# A nanobody against a Streptomyces DUF2750 protein

The target was a DUF2750 domain-containing protein from an unclassified Streptomyces.

Target sequence: MPIPEESPTGFHALYWTRSDFEDGRPGRRRPILGWDESGEPLTVDEHGKRVAASSLPDFHSVVQRPRILAALPGAGWGVAWNVSPEGDQTAIAPVISWVVYSDGAVLPVADVIGGGHLQPLDLTDGDLRLIPPIDSAG

Starting nanobody, numbered sequentially along the chain: QVQLVESGGGLVQPGGSLRLSCAASRSITSNYAVGWYRQAPGKERESVASHHIGAIPHYADSVKGRFTISRDNAKNTVYLQMNSLKPEDTAVYYCTTINIIVDSGSWGQGTQVTVSS

Here is the predicted structure of the unmutated complex.
């Protein structure tokens, strides 16, 4: 039975794989379904049994993943990044939309990976920078 | 990515206290879940304490009431206050972060804590 990605509480447990102490590796997520009487967060295991989230291997933290509230037009913005560690080559992609989250975050969506793999971008990553529209002042 | 450097470890007697610090190379925003793991020789890593701003901090049962995780986002620093230390707290302690938007993580080199008479 697949583990549901959406969470009825709005919280998830995050987990590391044993090899994901290397930077950039994605973690695993499990929905938090509630808390027990002692306040321990509960999730489901791979068999569908309710268990303490911390009892599963490589538990890291409980997080509140913000909900997507809206997607707005890209409005002529771009995202730029460096494509060569040796050279000063810069790539740019159009921002196709801005995703608005319930925690107030507004993140651009652009095809930085290539091949049409669109995802919201974390601009706190110093490798990405926004490019404003050319004639934003008129 | 975020680089993390732990400090504040050392040798301490049972019942003593230590405060671990973890300096981040970049701003630790609300997009980051922060945590501390520990690993003793011959044992698997275990989550000790963790926190994300939208959630209540989580602690391992063995440290509840004795350890407190905190962070100062203005200083890009995560802390672990460890009180009433016991010999079983002896381990290498690792600061960790996970960016919850892109699901990427970072961890430091670790700092040794030794609790011994």

All structures and binding outcomes here were computed, not measured.

## 1. S106H

Predicted affinity after S106H was essentially unchanged. The binder's S106, in CDR3, had only grazed target W16, whereas histidine lay against target D125, and binder V102 picked up a contact with target D122. The added contacts brought no evident benefit, so the starting nanobody remained the working design.

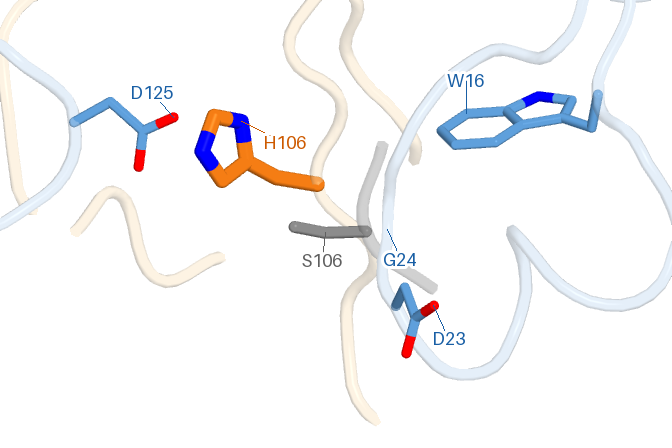
S106H with the old side chain in gray, the new one in orange, and target W16, D23, G24 and D125 in blue. Only one of the repeated predictions is pictured each time, with dashes for its possible hydrogen bonds; the discussion ignores those that don't recur across predictions.

## 2. D103L

D103L was a probable impairment, and a large one. This CDR3 aspartate had formed a salt bridge with target R29, rested on target P26 and hydrogen-bonded to target G27, backbone to backbone. With leucine, the binder could not be placed reliably. Leucine keeps the backbone groups but cannot pair with arginine, which pointed to the carboxylate as the important loss. The swap was dropped.

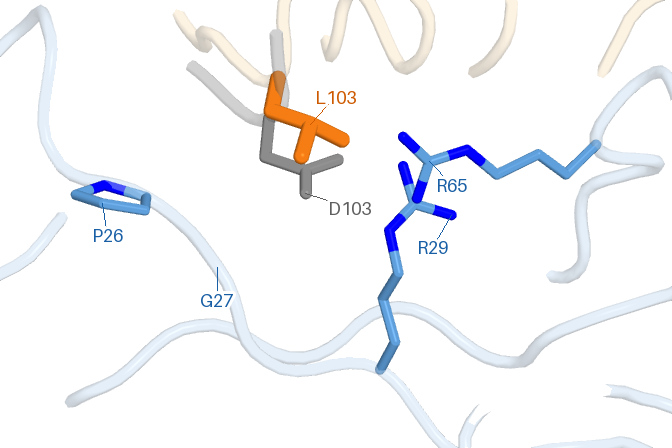
D103L laid onto the working design's pose, near target P26, G27, R29 and R65.

## 3. N99A+I101V+S104T+G105S

Once N99A+I101V+S104T+G105S was in CDR3, predicted affinity was lower. Alanine could not reproduce N99's hydrogen bond to target D122, and valine shortened the side chain that had reached target L107. Binder S104 had lacked a steady partner, and G105 had just brushed target W16. The candidate gave no dependable binding geometry and was set aside, with no single swap identifiable as the cause.

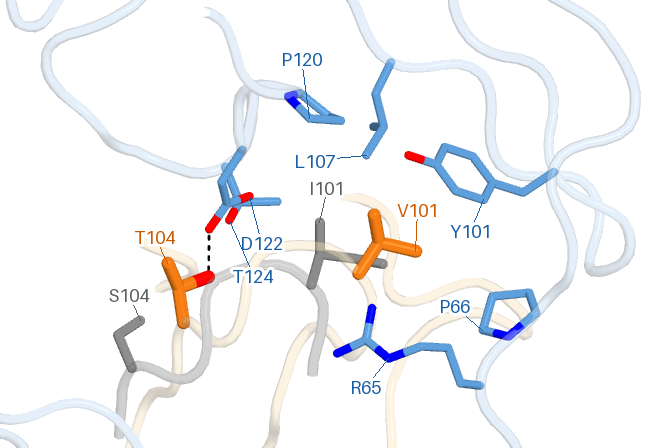
I101V and S104T, with target P66, Y101, L107, P120 and D122.

## 4. S104N

With S104N built in, the target was predicted to find the binder a tighter partner. Serine had made no lasting contact, but the longer asparagine hydrogen-bonded to the backbone of target G24 and leaned on target P26. Next door, binder D103 gained packing against target L14 and R29. The amide probably bridged a gap that serine could not, helping to seat this stretch of CDR3. This candidate became the working design.

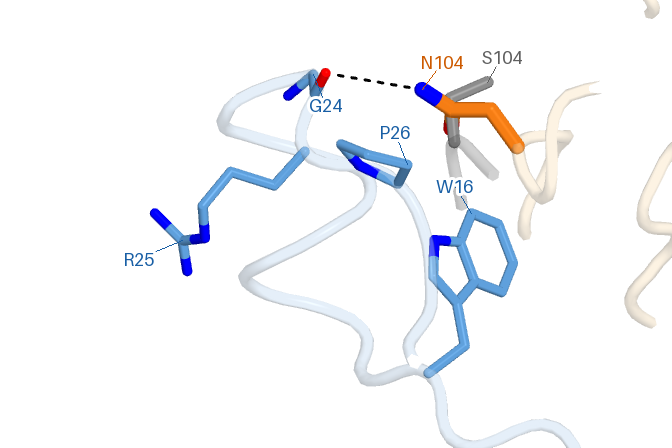
S104N beside target W16, G24, R25 and P26.

## 5. N99S

With N99S, the binder likely ranked alongside the working design. Serine kept the hydrogen bond to target D122, though without asparagine's packing against it. Binder Y37 also lost its bond to the backbone of target D58, and binder I101 its contact with target P66. A small hydrogen-bond donor seemed sufficient here, but the swap was not adopted from this candidate.

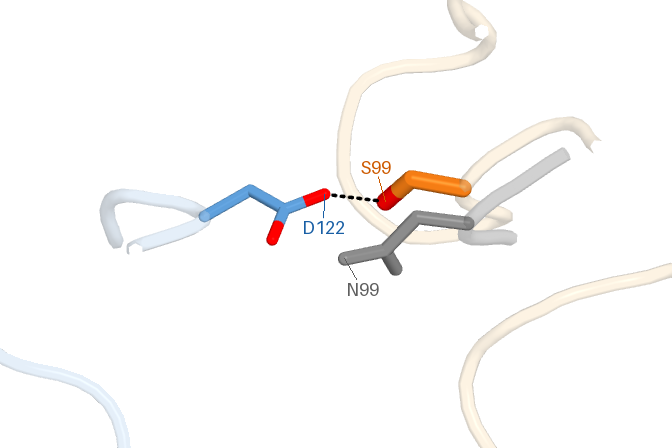
N99S beside target D122.

## 6. S106I

S106I was predicted to disfavor complex formation. Serine had skimmed target W16 and F21, and isoleucine settled against F21. Elsewhere, however, binder N99 lost packing with target D122, as did binder I101 with target P66. Since histidine had been tolerated, size alone was an unlikely cause; the β-branched side chain may have shifted CDR3. Serine stayed.

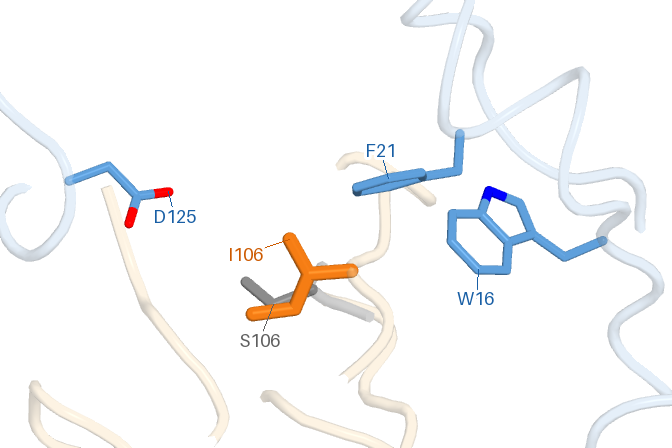
S106I with target W16, F21 and D125.

## 7. T29S+I56R+I101Y+V102I

Computed affinity after T29S+I56R+I101Y+V102I improved, and all four swaps entered the working design. Like isoleucine, the binder's new Y101 lay against target P66, Y101 and L107, but it exchanged target P120 for A105 and added a hydrogen bond to target D103. A ring tipped with a hydroxyl plausibly suited this hydrophobic patch with an acidic edge.

The other swaps showed less. Position 29 in CDR1 still had no steady partner, R56 in CDR2 just reached target G39, and I102 made only glancing contacts. Binder Y32, S47 and I100 lost contacts with target T124, F59 and P66, respectively. Tyrosine offered the most visible explanation, but this candidate did not isolate it.

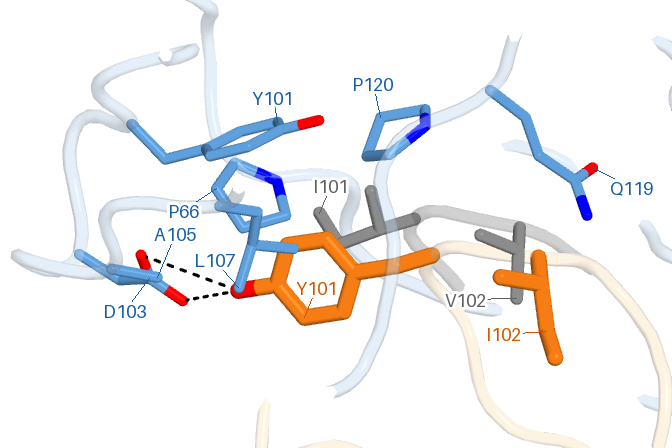
I101Y and V102I among target P66, Y101, D103, A105, L107 and P120.

## 8. D103I+N104I+G105W+S106W

D103I+N104I+G105W+S106W was a probable severe impairment and was discarded. The isoleucines removed the carboxylate that paired with target R29 and R65 and the amide that bonded to target G24. The tryptophans replaced small residues at the fringe of target W16 and F21. No convincing complex emerged, so lost polar bonds and added bulk both remained possible causes.

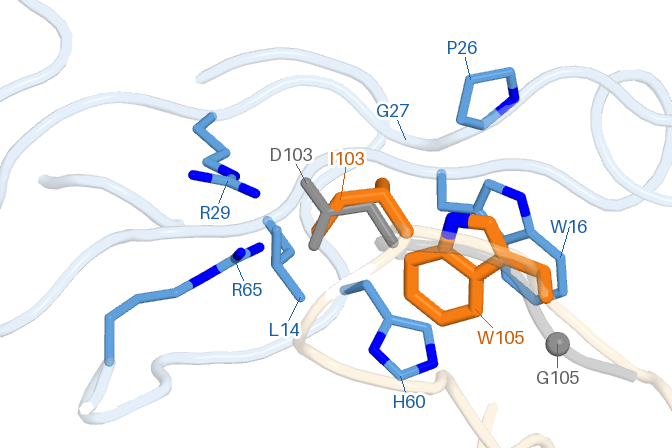
D103I and G105W laid onto the working design's pose, with target W16, P26, G27, R29 and R65.

## 9. I98N+I100N+Y101F+D103N

Once I98N+I100N+Y101F+D103N was in the sequence, expected affinity was far lower. Polar amides replaced the isoleucines that had covered target L14, W16 and H60 (from position 98) and target V63 (from position 100). Phenylalanine lacked the hydroxyl for target D103, and the binder's own position 103 again lost its charge. The model could not settle on a binding mode, and the four effects could not be separated. None was kept.

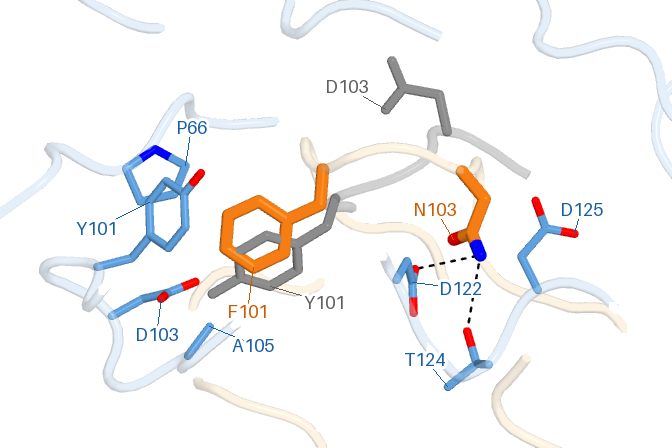
Y101F and D103N, with target P66, Y101, D103, A105 and D122.

## 10. R26G

With R26G introduced, the target was expected to find the binder much the same partner. The CDR1 arginine had formed a salt bridge with target D125, and glycine put nothing in its place. That ion pair apparently contributed little, as is common when charges remain accessible to water. The working design kept its arginine.

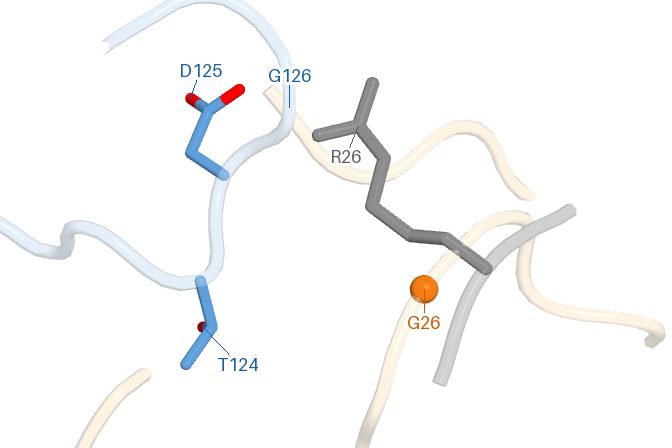
R26G near target T124, D125 and G126.

## 11. N31V

With N31V, the binder likely stood level with the working design. This CDR1 asparagine had been in marginal contact with target D122, and valine found no regular partner. There seemed to be little to lose or gain here, and the swap was left behind.

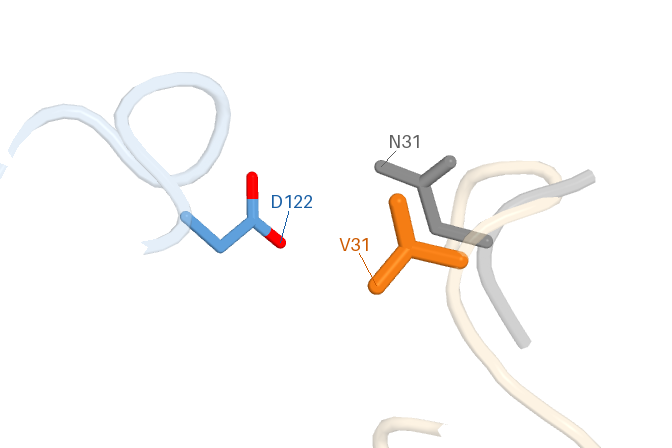
N31V near target D122.

## 12. V34A+H52S+I53N+N99S

V34A+H52S+I53N+N99S was predicted to favor complex formation, and the set was carried forward. In CDR2, H52 had lain across target V63 and Q64 and bonded to the Q64 backbone; serine bonded to the backbone of target V62 instead. Binder N53 now grazed target Q64, A34 stayed at the margin of target H60, and S99 preserved the bond to target D122.

Binder Y37 gained packing with target F59, and binder I100 regained target P66. Smaller side chains may have let the surfaces sit closer, although the gain could be assigned only to the group.

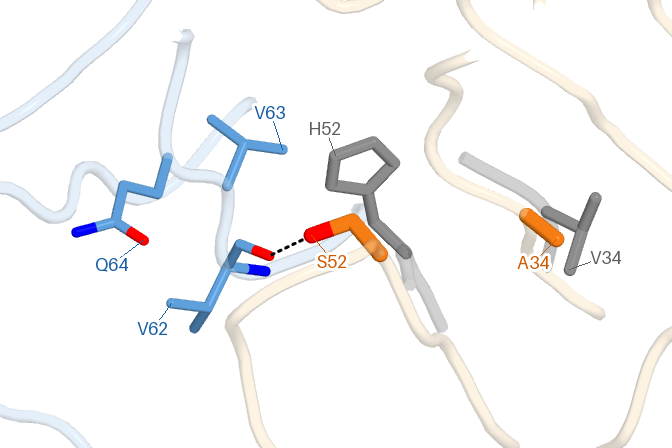
H52S and V34A, with target V62, V63 and Q64.

## 13. S52R

Modelled affinity after S52R was sharply reduced. Arginine lost the bond to target V62 and found no replacement. Binder S50 lost its bond to the backbone of target H60, and binder Y37 its bond to target W16 and packing with F59. A new contact between binder Y94 and target R18 did not compensate. Histidine had fitted here, but the longer, charged arginine probably displaced the binder from this target strand. Serine was retained.

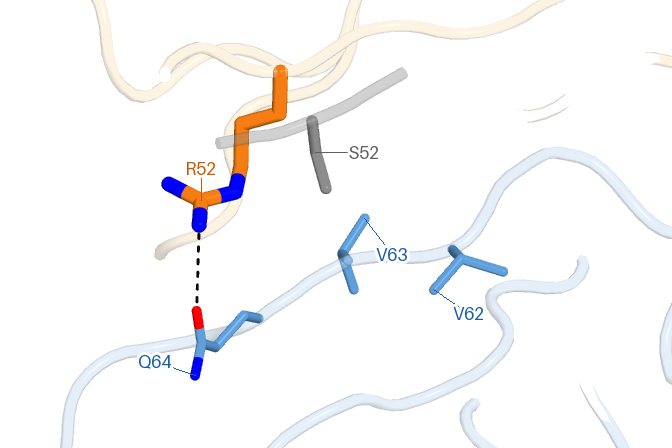
S52R beside target V62, V63 and Q64.

## 14. R26S+S27N+A55G+G105D

R26S+S27N+A55G+G105D was a probable major impairment and was not kept. In CDR1, S26 still contacted target D125 but lost arginine's bond to the target T124 backbone, while N27 packed against T124. A55G removed the methyl group lodged against target F11 and V62, and G105D pressed a carboxylate against target W16. Binder Y37 also traded its bond to target W16 for one to D58. Lost hydrophobic packing and a poorly placed charge were both plausible causes, but neither was tested alone.

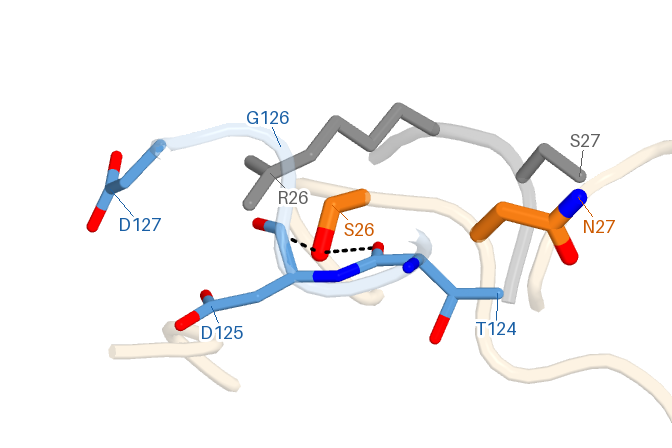
R26S and S27N along target T124, D125, G126 and D127.

## 15. I28E+H58K+T96S+I100E

Once I28E+H58K+T96S+I100E was in place, computed affinity was much lower. Binder E28 made no steady contact. K58 formed a salt bridge with target E40 but gave up histidine's packing against target F59, while S96 kept the bond to target H60. E100 still touched target V63, but lost isoleucine's packing with target R65 and P66 and its backbone bond to target R29. Binder Y37 also lost its hold on target W16 and F59. Putting charges against nonpolar surface may have been costly, and the set was dropped.

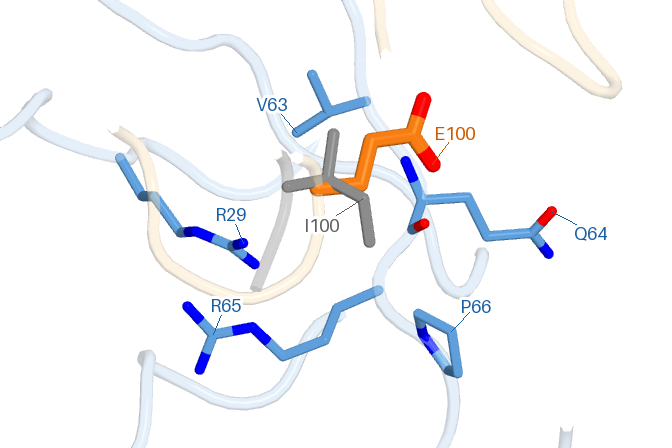
I100E among target R29, V63, Q64, R65 and P66.

## 16. Y101M

With Y101M engineered in, the target was predicted to find the binder a looser partner. Methionine still reached target Y101 and L107, but lost target P66 and A105 and the hydrogen bond to target D103. Binder Y37 and I100 also shed some packing. This single swap supported a role for the tyrosine, which stayed, though it did not separate the ring's contribution from the hydroxyl's.

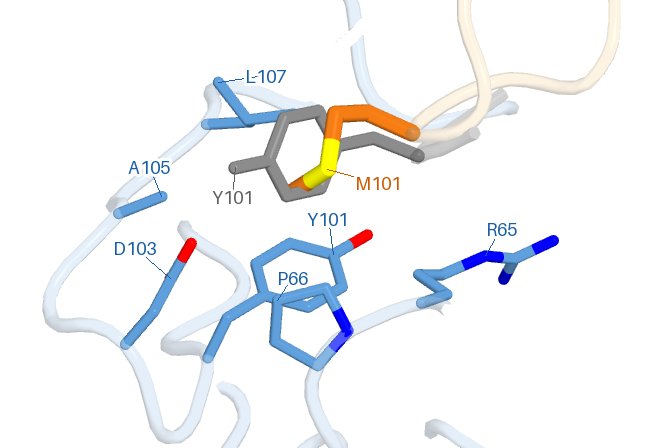
Y101M among target P66, Y101, D103, A105 and L107.

## 17. I28Q+S52G+G54A+I98V

With I28Q+S52G+G54A+I98V, the binder likely ranked beside the working design, which was retained. Binder V98 covered target L14, W16 and H60 as isoleucine had, and Q28 remained peripheral. G52 gave up the bond to target V62, while A54 gained packing with target F11 and binder N53 bonded to the target Q64 backbone. Small gains and losses may have cancelled.

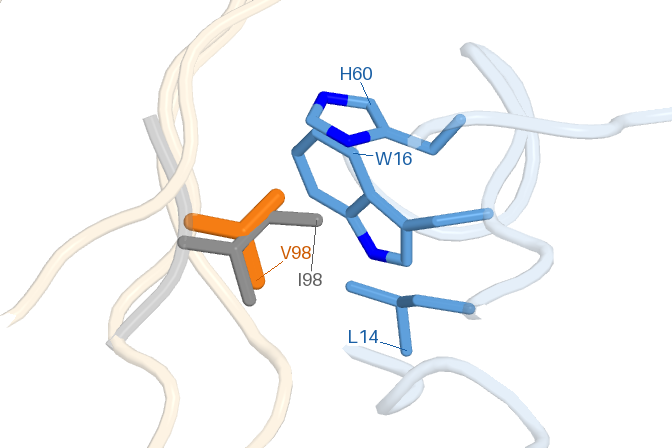
I98V against target L14, W16 and H60.

## 18. I28L

I28L was predicted to favor complex formation and was adopted. Leucine, like isoleucine, only brushed target T124, so its own contacts did not explain the gain. Binder R26 acquired a hydrogen bond to the backbone of target G126, and binder I102 packed against target D125. The change in branching may have repositioned CDR1 along that target loop.

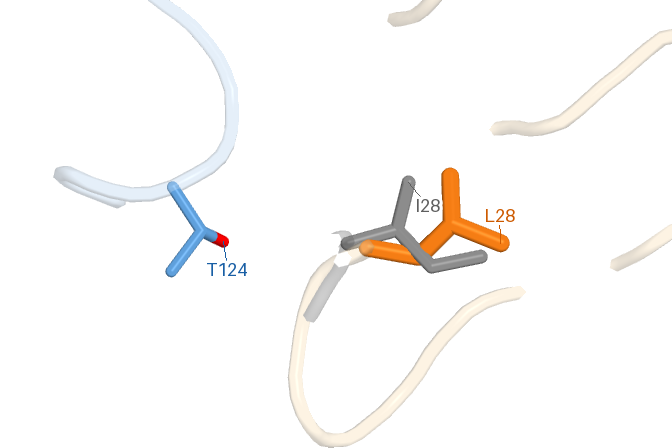
I28L near target T124.

## The resulting design

The best design overall carried I28L+T29S+V34A+H52S+I53N+I56R+N99S+I101Y+V102I+S104N. It was predicted to bind far better than the starting nanobody, with a confidently modelled interface.

Final sequence: QVQLVESGGGLVQPGGSLRLSCAASRSLSSNYAAGWYRQAPGKERESVASHSNGARPHYADSVKGRFTISRDNAKNTVYLQMNSLKPEDTAVYYCTTISIYIDNGSWGQGTQVTVSS

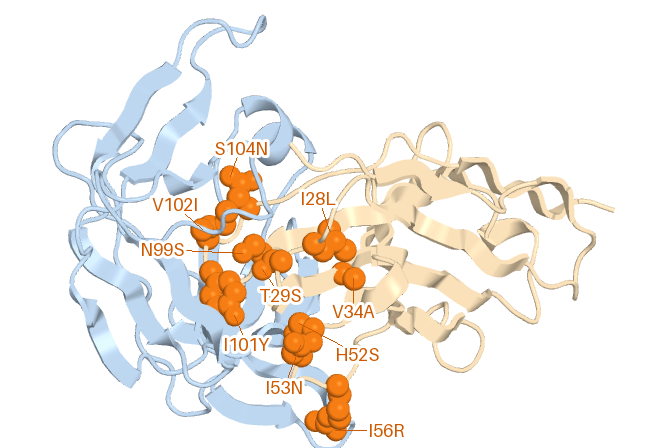
The final complex, with the target in pale blue, the binder in pale orange and side chains that differ from the start as orange spheres.

## What the predictions favored

In CDR3, the predictions favored aspartate at binder position 103, paired with target R29, and asparagine at 104, reaching the target G24 backbone. They favored tyrosine at 101, spanning the patch around target P66 and L107 and bonding to target D103. Less directly, they supported aliphatic residues at binder 98 (against target L14 and W16) and 100 (against target V63 and P66), with a small donor at 99 for target D122.

In CDR2, the favored arrangement had serines at 50 and 52 bonding to the backbone of the target's H60–Q64 strand, alanine at 55 against target F11, and histidine at 58 meeting target E40 and F59. Framework Y37 and W107, never swapped, supplied aromatic contacts around target H60 and W16. CDR1 tolerated changes at 26 and 31, and leucine was preferred to isoleucine at 28.

The predictions argued against losing the charge at binder 103, or placing arginine at 52, methionine at 101 or isoleucine at 106. Combinations that made 98 or 100 polar, or loaded 103–106 with hydrophobic bulk, also fared badly in the models.